Mutating a minibinder against a periplasmic heavy metal sensor

Target, a periplasmic heavy metal sensor from a Gemmatimonadota bacterium: MTRTIRLTMLALSLSAAPAFGQPVRTGNTQANRPALEQQFRERVAGLAQQRIGLSDAQMAQLEQSNARFGPQLNQLAAQERETRRQLRLEMTSPGEPNQQHVSDLLDRALQLQKQRIAIVEAEQKDLARFMTPVQRARYIALQQQFRRRAQELAGQNGAQRGAVGFQRRRLGLKKRP

Starting binder, 73 residues in four helices: MPSLSFFFFFWQIFSKLNDDAIDEVLDAYPKIESDSGDPDDDDIFEYLMDALIKVVSKSDDSDVEDLLDDFML

Backbone model:
Amino acid sequence: MTRTIRLTMLALSLSAAPAFGQPVRTGNTQANRPALEQQFRERVAGLAQQRIGLSDAQMAQLEQSNARFGPQLNQLAAQERETRRQLRLEMTSPGEPNQQHVSDLLDRALQLQKQRIAIVEAEQKDLARFMTPVQRARYIALQQQFRRRAQELAGQNGAQRGAVGFQRRRLGLKKRP
Amino acid sequence: MPSLSFFFFFWQIFSKLNDDAIDEVLDAYPKIESDSGDPDDDDIFEYLMDALIKVVSKSDDSDVEDLLDDFML
């Protein structure tokens, strides 16, 4: 699934795409969601490419690097989550925790952290082969921006779960002069 | 140390959204033109990515929650 998606990161030209701004696209009744998803992905990728300052060739290489390292990091993340889950289960179950099992889980967690550092280092070296340091910094800043936004929303959801709160998420309020 | 496989994780998360969530994300594009008389490319990008993050963040699908948690680490 993800492998086919990475091959289509080409910005749509204005010559073929219907103009956005069509009033109510007759949306779900035309129900070609896969085509709309493709247009959205290509638009977002093109805008990100522009913000980072990547050529088309550099963007293709970035997508290839993501396809190479992303699955490895995804598999590692699943192992980290399972290790954390097993530790929580051991520490919250009735009765006395199994000392050897906890020790093994802690060792596993450390080993997984070492593997993560190695993979991230290899990924950074791969990006450095075709991206300048400034381009890499812009890419990192873009990711940190969206990570901070995700963390912000998670904090709001946590506060709402603990108490009845009002949403304060007004997209674009600061932008309305 | 955060991963630099940003697009892989976002598109993986996007592929796991249900139809209603995907429709909410896809509707963001026409709304930015309606709400802003003259958006530039940076404004469009910020709005589209924020719309995606909002939809992902309110998902109750455990796979989506796991992927988002991994992204936030």

The site lay almost entirely on target helices, spanning Arg33 to Arg81 and Tyr139 to Asn157, where hydrophobic side chains mingled with arginines. All structures and binding effects here came from computation, and none was measured. Each variant was built on the running best and compared with it; mutations always refer to the binder.

1. The S5L/F6P variant was predicted to lose much of its affinity. Ser5 had hydrogen-bonded to target Glu123 and the Gly70 backbone, while Phe6 had packed against target Tyr139, Leu142, Gln143 and Phe146. No reliable pose emerged. Leucine lacks the hydroxyl, and proline lacks both the aromatic ring and a backbone NH, so either could have been responsible.

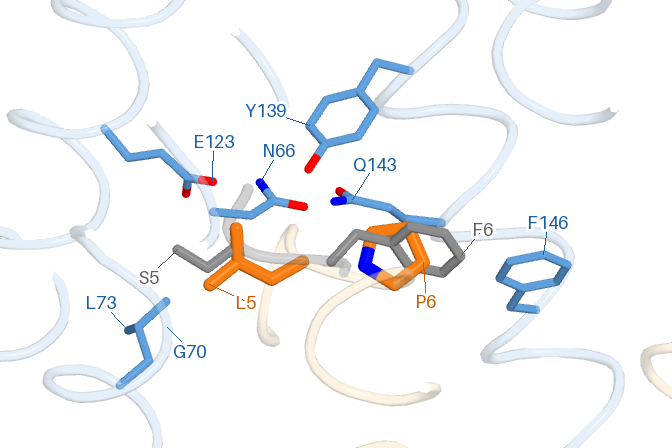
S5L/F6P near target Asn66, Glu123, Tyr139 and Phe146, with old side chains gray, new ones orange and target residues blue. These views use one predicted model apiece and draw its polar contacts as dashes; some don't hold up in repeat predictions, and the text doesn't count them.

2. Basically, S15A/F71W pushed predicted binding nowhere, and the starting design remained the running best. Ser15 had only grazed target Arg41, and alanine found no lasting partner. Trp71 kept the packing of Phe71 on target Phe146 and Arg147 and added Ala150, but lost a backbone hydrogen bond to Arg147. There seemed to be room for a larger aromatic ring.

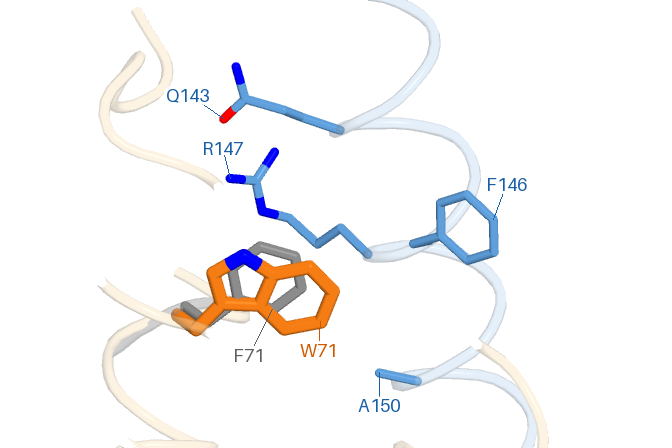
F71W beside target Phe146, Arg147 and Ala150.

3. The modelled interaction between the target and the Q12P/M49L variant suffered badly. Gln12 had scarcely reached target Asn74, whereas Met49 had rested on target Val44 and Phe146. The variant could not be placed with confidence. Proline inside helix 1 plausibly disrupted the fold, although Leu49 may have contributed.

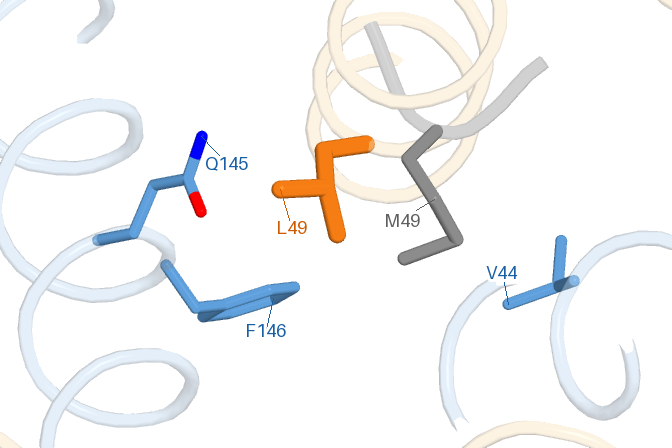
M49L with target Val44, Gln145 and Phe146.

4. The E46T/M72Q variant was expected to lose affinity. Glu46 had formed a salt bridge with target Arg51 and a hydrogen bond with Gln145; the short, neutral threonine held neither. Gln72 still touched target Gln151 but gave up methionine's packing on Ala150 and Ala154, small nonpolar residues that probably suit a greasy partner. The binder also shifted.

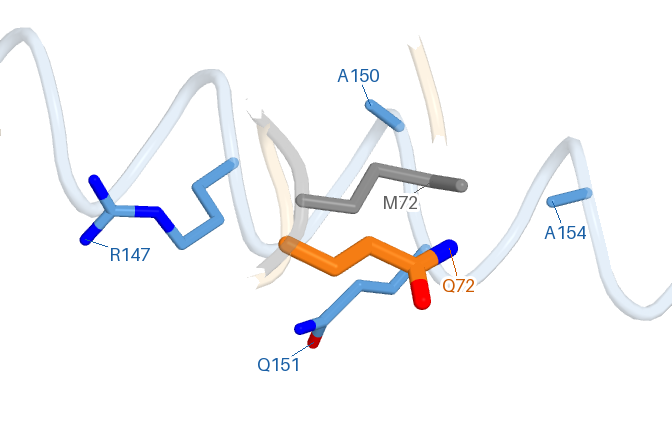
M72Q near target Ala150, Gln151 and Ala154.

5. F45Y/F71P pushed predicted binding sharply downward, leaving no dependable pose. Phe45, in helix 3, had sat among target Leu47, Ala48, Arg51, Leu142 and Phe146, a largely nonpolar pocket where a hydroxyl might be costly to bury. Proline, meanwhile, removed the Phe71 ring from target Phe146 and Arg147 and may have distorted helix 4.

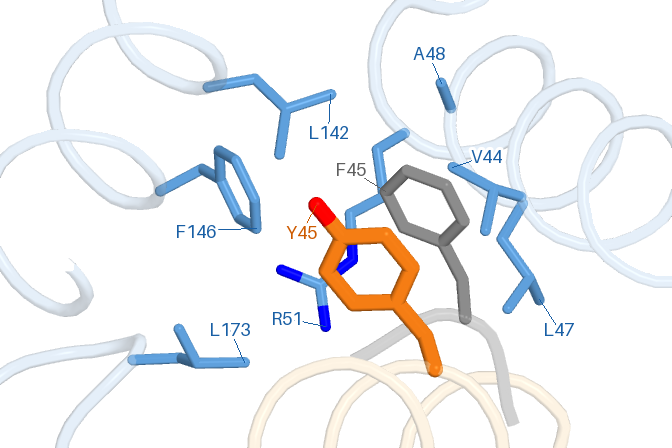
F45Y among target Leu47, Ala48, Arg51, Leu142 and Phe146.

6. With F8A/M72L, the computed interaction suffered. Ala8 retained its contact with target Asn66 but no longer covered Gly70 and Pro71, a shallow surface suited to a flat ring. Leu72 packed on target Arg147, Ala150 and Gln151, losing Ala154 and the backbone hydrogen bond to Gln151. As the pose moved, binder Phe45 also left target Phe146.

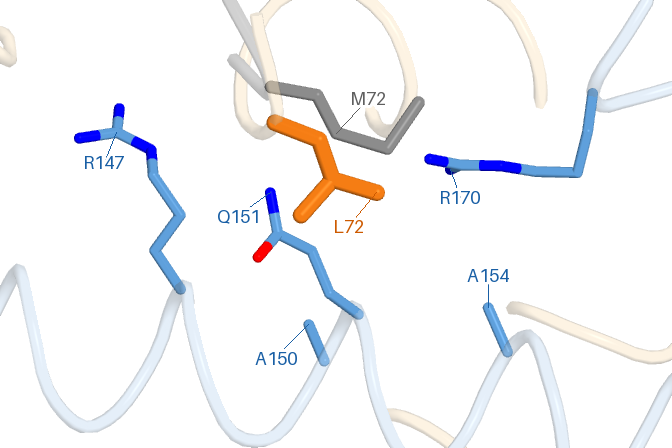
M72L beside target Arg147, Ala150, Gln151 and Ala154.

7. The F6Q/F45L variant was predicted to lose affinity. Gln6 exchanged the ring's broad packing for a hydrogen bond to target Arg147. The smaller Leu45 touched target Val44, Leu47 and Phe146, but no longer Ala48, Arg51 or Leu142. The binder moved, and its Phe7 left target Met59 and Leu62. Reduced hydrophobic burial was a likely cause.

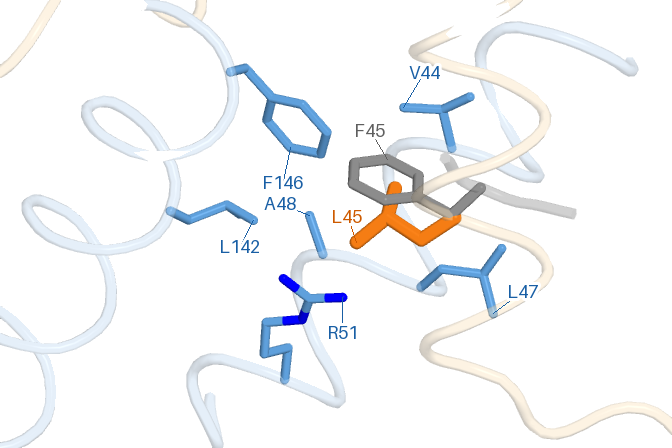
F45L with target Val44, Leu47, Leu142 and Phe146.

8. F6L/F8S moved modelled binding downward. Leu6 still lay against target Leu142, Gln143 and Phe146 but lost Tyr139 and Asn66. Ser8 merely brushed target Asn66, Gly70 and Asn74. A new salt bridge between binder Glu65 and target Arg161 in the altered pose apparently did not repay the loss of these rings.

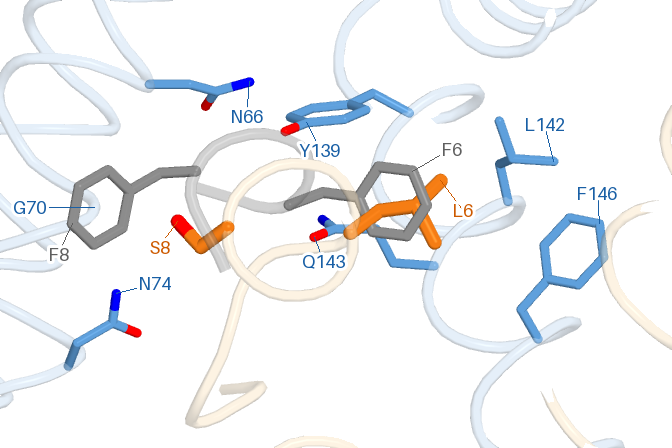
F6L/F8S near target Asn66, Gly70, Tyr139, Leu142 and Phe146.

9. The predicted interaction with the K54R/S57W variant suffered. Arg54, like the lysine before it, packed on target Leu153 and held a positive charge near Arg149. Trp57 kept Leu153 and added target Ala154, but lost the backbone hydrogen bond to Asn157. Its bulk may have caused the accompanying shift, though these contacts gave no clear explanation.

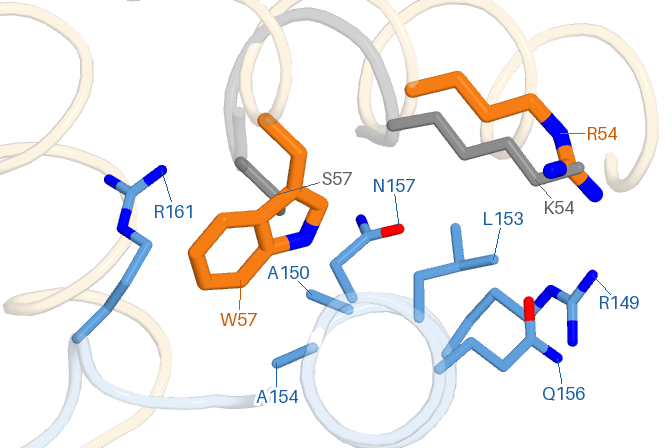
K54R/S57W beside target Arg149, Leu153, Ala154 and Asn157.

10. The D41W/F71M variant was expected to lose affinity. Asp41 had paired with target Arg43 and hydrogen-bonded to Gln50. Trp41 instead entered the pocket around target Leu47, Ala48 and Leu142, while binder Phe45 lost Leu47 and Ala48, suggesting that the rings competed for space. Met71 kept target Phe146 but lost Arg147.

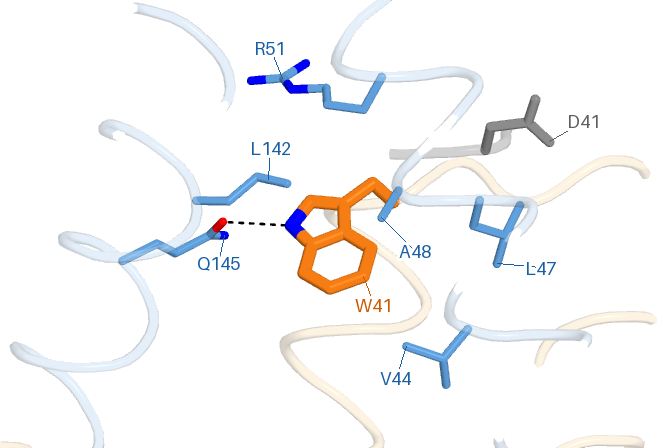
D41W among target Leu47, Ala48, Arg51 and Leu142, with the old binder superimposed on the new pose.

11. Basically, F14L/L73F pushed predicted binding upward, and this variant became the running best. Leu14 touched the same target residues as phenylalanine had, Glu37, Phe40 and Arg41, so an aliphatic side chain seemed sufficient. At the binder's tail, Phe73 packed on target Gln151, whereas leucine had only skimmed Arg84 and Arg147. Binder Asp23 lost its salt bridge to target Arg33, but binder Leu17 gained a backbone hydrogen bond there. Neither mutation could be credited alone.

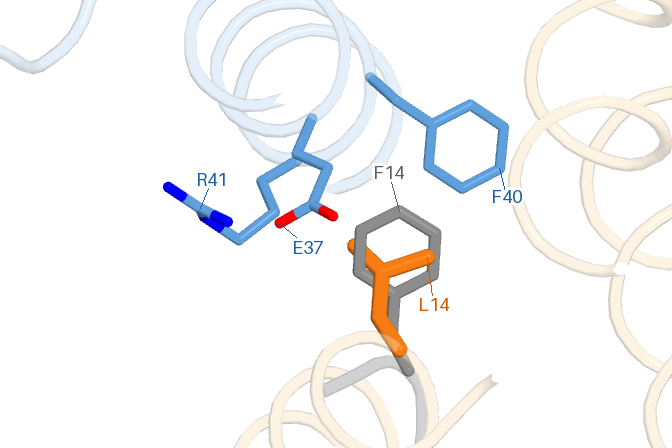
F14L against target Glu37, Phe40 and Arg41.

12. The computed interaction with the F6I/L26P variant suffered severely, and no credible pose was found. Phe6 had been lying on target Tyr139, Gln143 and Phe146, and Leu26 on target Leu36. Beta-branched isoleucine may have fitted poorly in place of the ring, and proline could have broken helix 2.

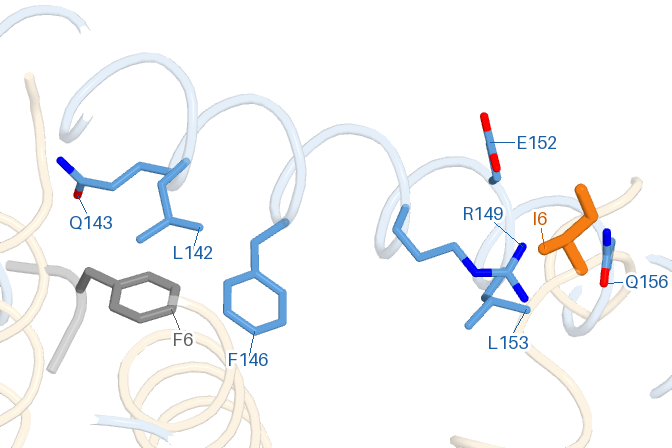
F6I near target Leu142, Gln143 and Phe146, with the variant superimposed on the earlier design's pose.

13. The I22Q/K54V variant was predicted to lose a great deal of affinity. Gln22 kept isoleucine's packing on target Arg33 and added a hydrogen bond. Val54 stayed on target Leu153 and removed the like charge near Arg149. Both changes looked favorable, and although binder Phe8 and Leu17 lost backbone hydrogen bonds as the pose shifted, the contacts did not account for so large a drop.

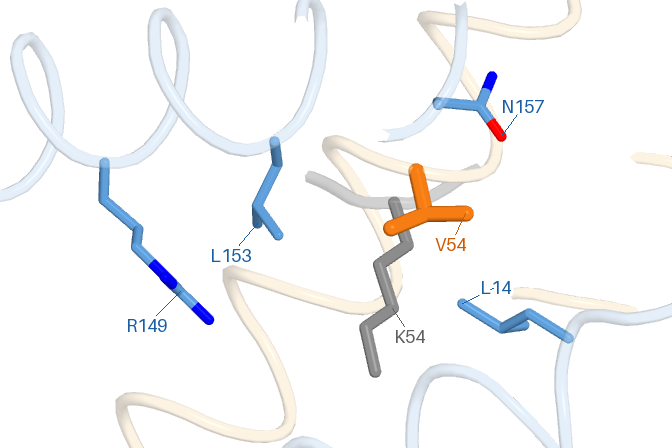
K54V beside target Arg149, Leu153 and Asn157.

14. I44L/M49I pushed expected binding downward. Leu44 kept the contact with target Leu47, and Ile49 added target Arg149 to methionine's contact with Phe146. Yet the binder moved, separating its Phe8 from target Asn66 and its Phe45 from target Arg51. Side-chain shape in helix 3 may therefore have mattered as much as hydrophobicity.

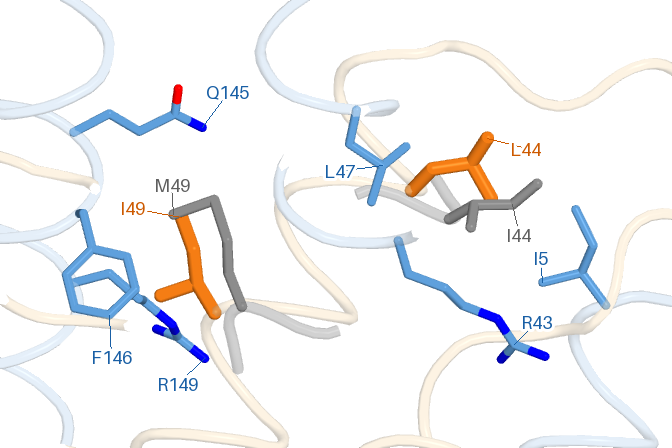
I44L/M49I near target Leu47, Phe146 and Arg149.

15. The modelled interaction with the Y29E/K58E variant suffered. Glu29 replaced tyrosine's packing on target Arg43 with a salt bridge, and the pose changed. Position 58 stayed peripheral, brushing target Gln167 instead of Asn157. An exposed ion pair may have been worth less than a ring against the arginine.

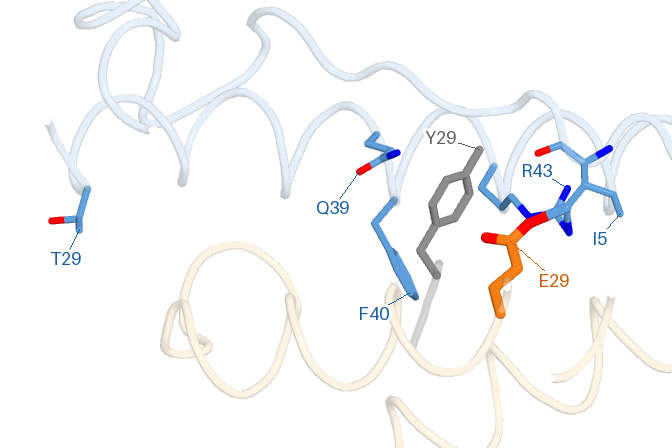
Y29E with target Gln39, Phe40 and Arg43.

16. The F10D/D41A variant was predicted to lose much of its affinity and had no well-defined pose. Alanine could not reproduce the hydrogen bond from Asp41 to target Gln50. Phe10 had made no persistent target contact, but a charge within the hydrophobic stretch of helix 1 might have destabilized the binder or been poorly tolerated near the interface.

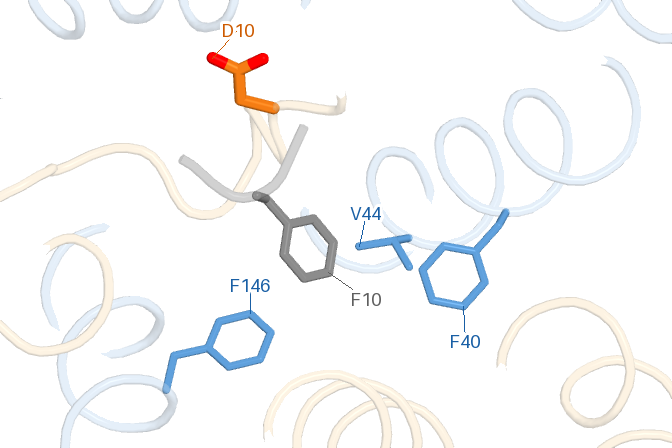
F10D near target Phe40, Val44 and Phe146, with the variant overlaid on the earlier design's pose.

17. P30K/F73Q pushed predicted binding upward, giving a new running best. Lys30 packed on target Leu36, which proline had not steadily reached, and may also have regularized helix 2. Gln73 gave up the packing on target Gln151 and only grazed Arg147, suggesting that an aromatic tail was dispensable. Binder Leu4 settled on target Leu73 and Asn74, while binder Ser5 switched its hydrogen bonding to target Asn66. The contributions of the two mutations were not separated.

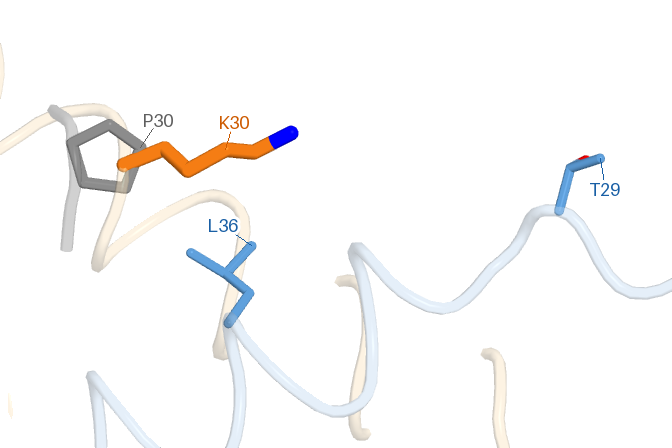
P30K beside target Thr29 and Leu36.

The best design overall carried F14L/P30K/L73Q. It had a confidently modelled interface and was predicted to bind far better than the start.

Final binder: MPSLSFFFFFWQILSKLNDDAIDEVLDAYKKIESDSGDPDDDDIFEYLMDALIKVVSKSDDSDVEDLLDDFMQ

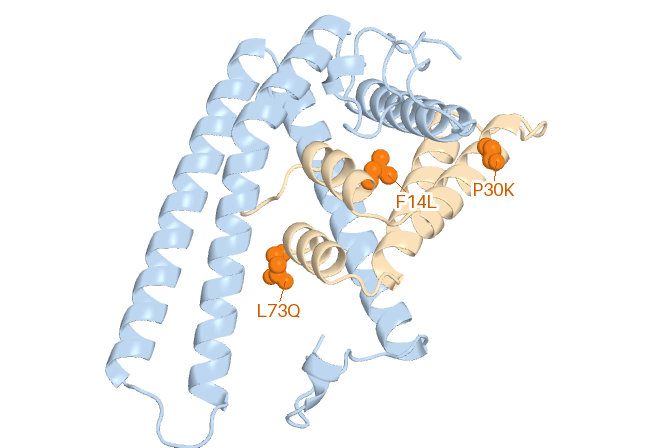
The final complex, with the target pale blue, the binder pale orange and side chains that differ from the start as orange spheres.

The predictions favored broad hydrophobic coverage of this target, although paired mutations left each position's role an inference. Binder Phe45 filled the pocket between target Leu47 and Phe146, with Phe6 on Leu142 and Phe8 on Gly70 and Pro71. Binder Phe10, Leu14, Leu26 and Tyr29 ended up around target Phe40. Along the target helix bearing Phe146 and Ala150, the models favored methionine at binder positions 49 and 72 and an aromatic ring at 71.

Around this core, binder acids met target arginines: Asp19 and Asp23 at Arg33, Glu33 and Asp41 at Arg43, Asp42 and Glu46 at Arg51, Asp50 at Arg149, and Asp66 and Asp70 at Arg81. Lysine at binder position 30 and glutamine at 73 were favored together. The predictions argued against putting proline into helices, shrinking the rings at positions 6, 8 and 45, crowding the Phe45 pocket, and trading established packing for a new polar contact.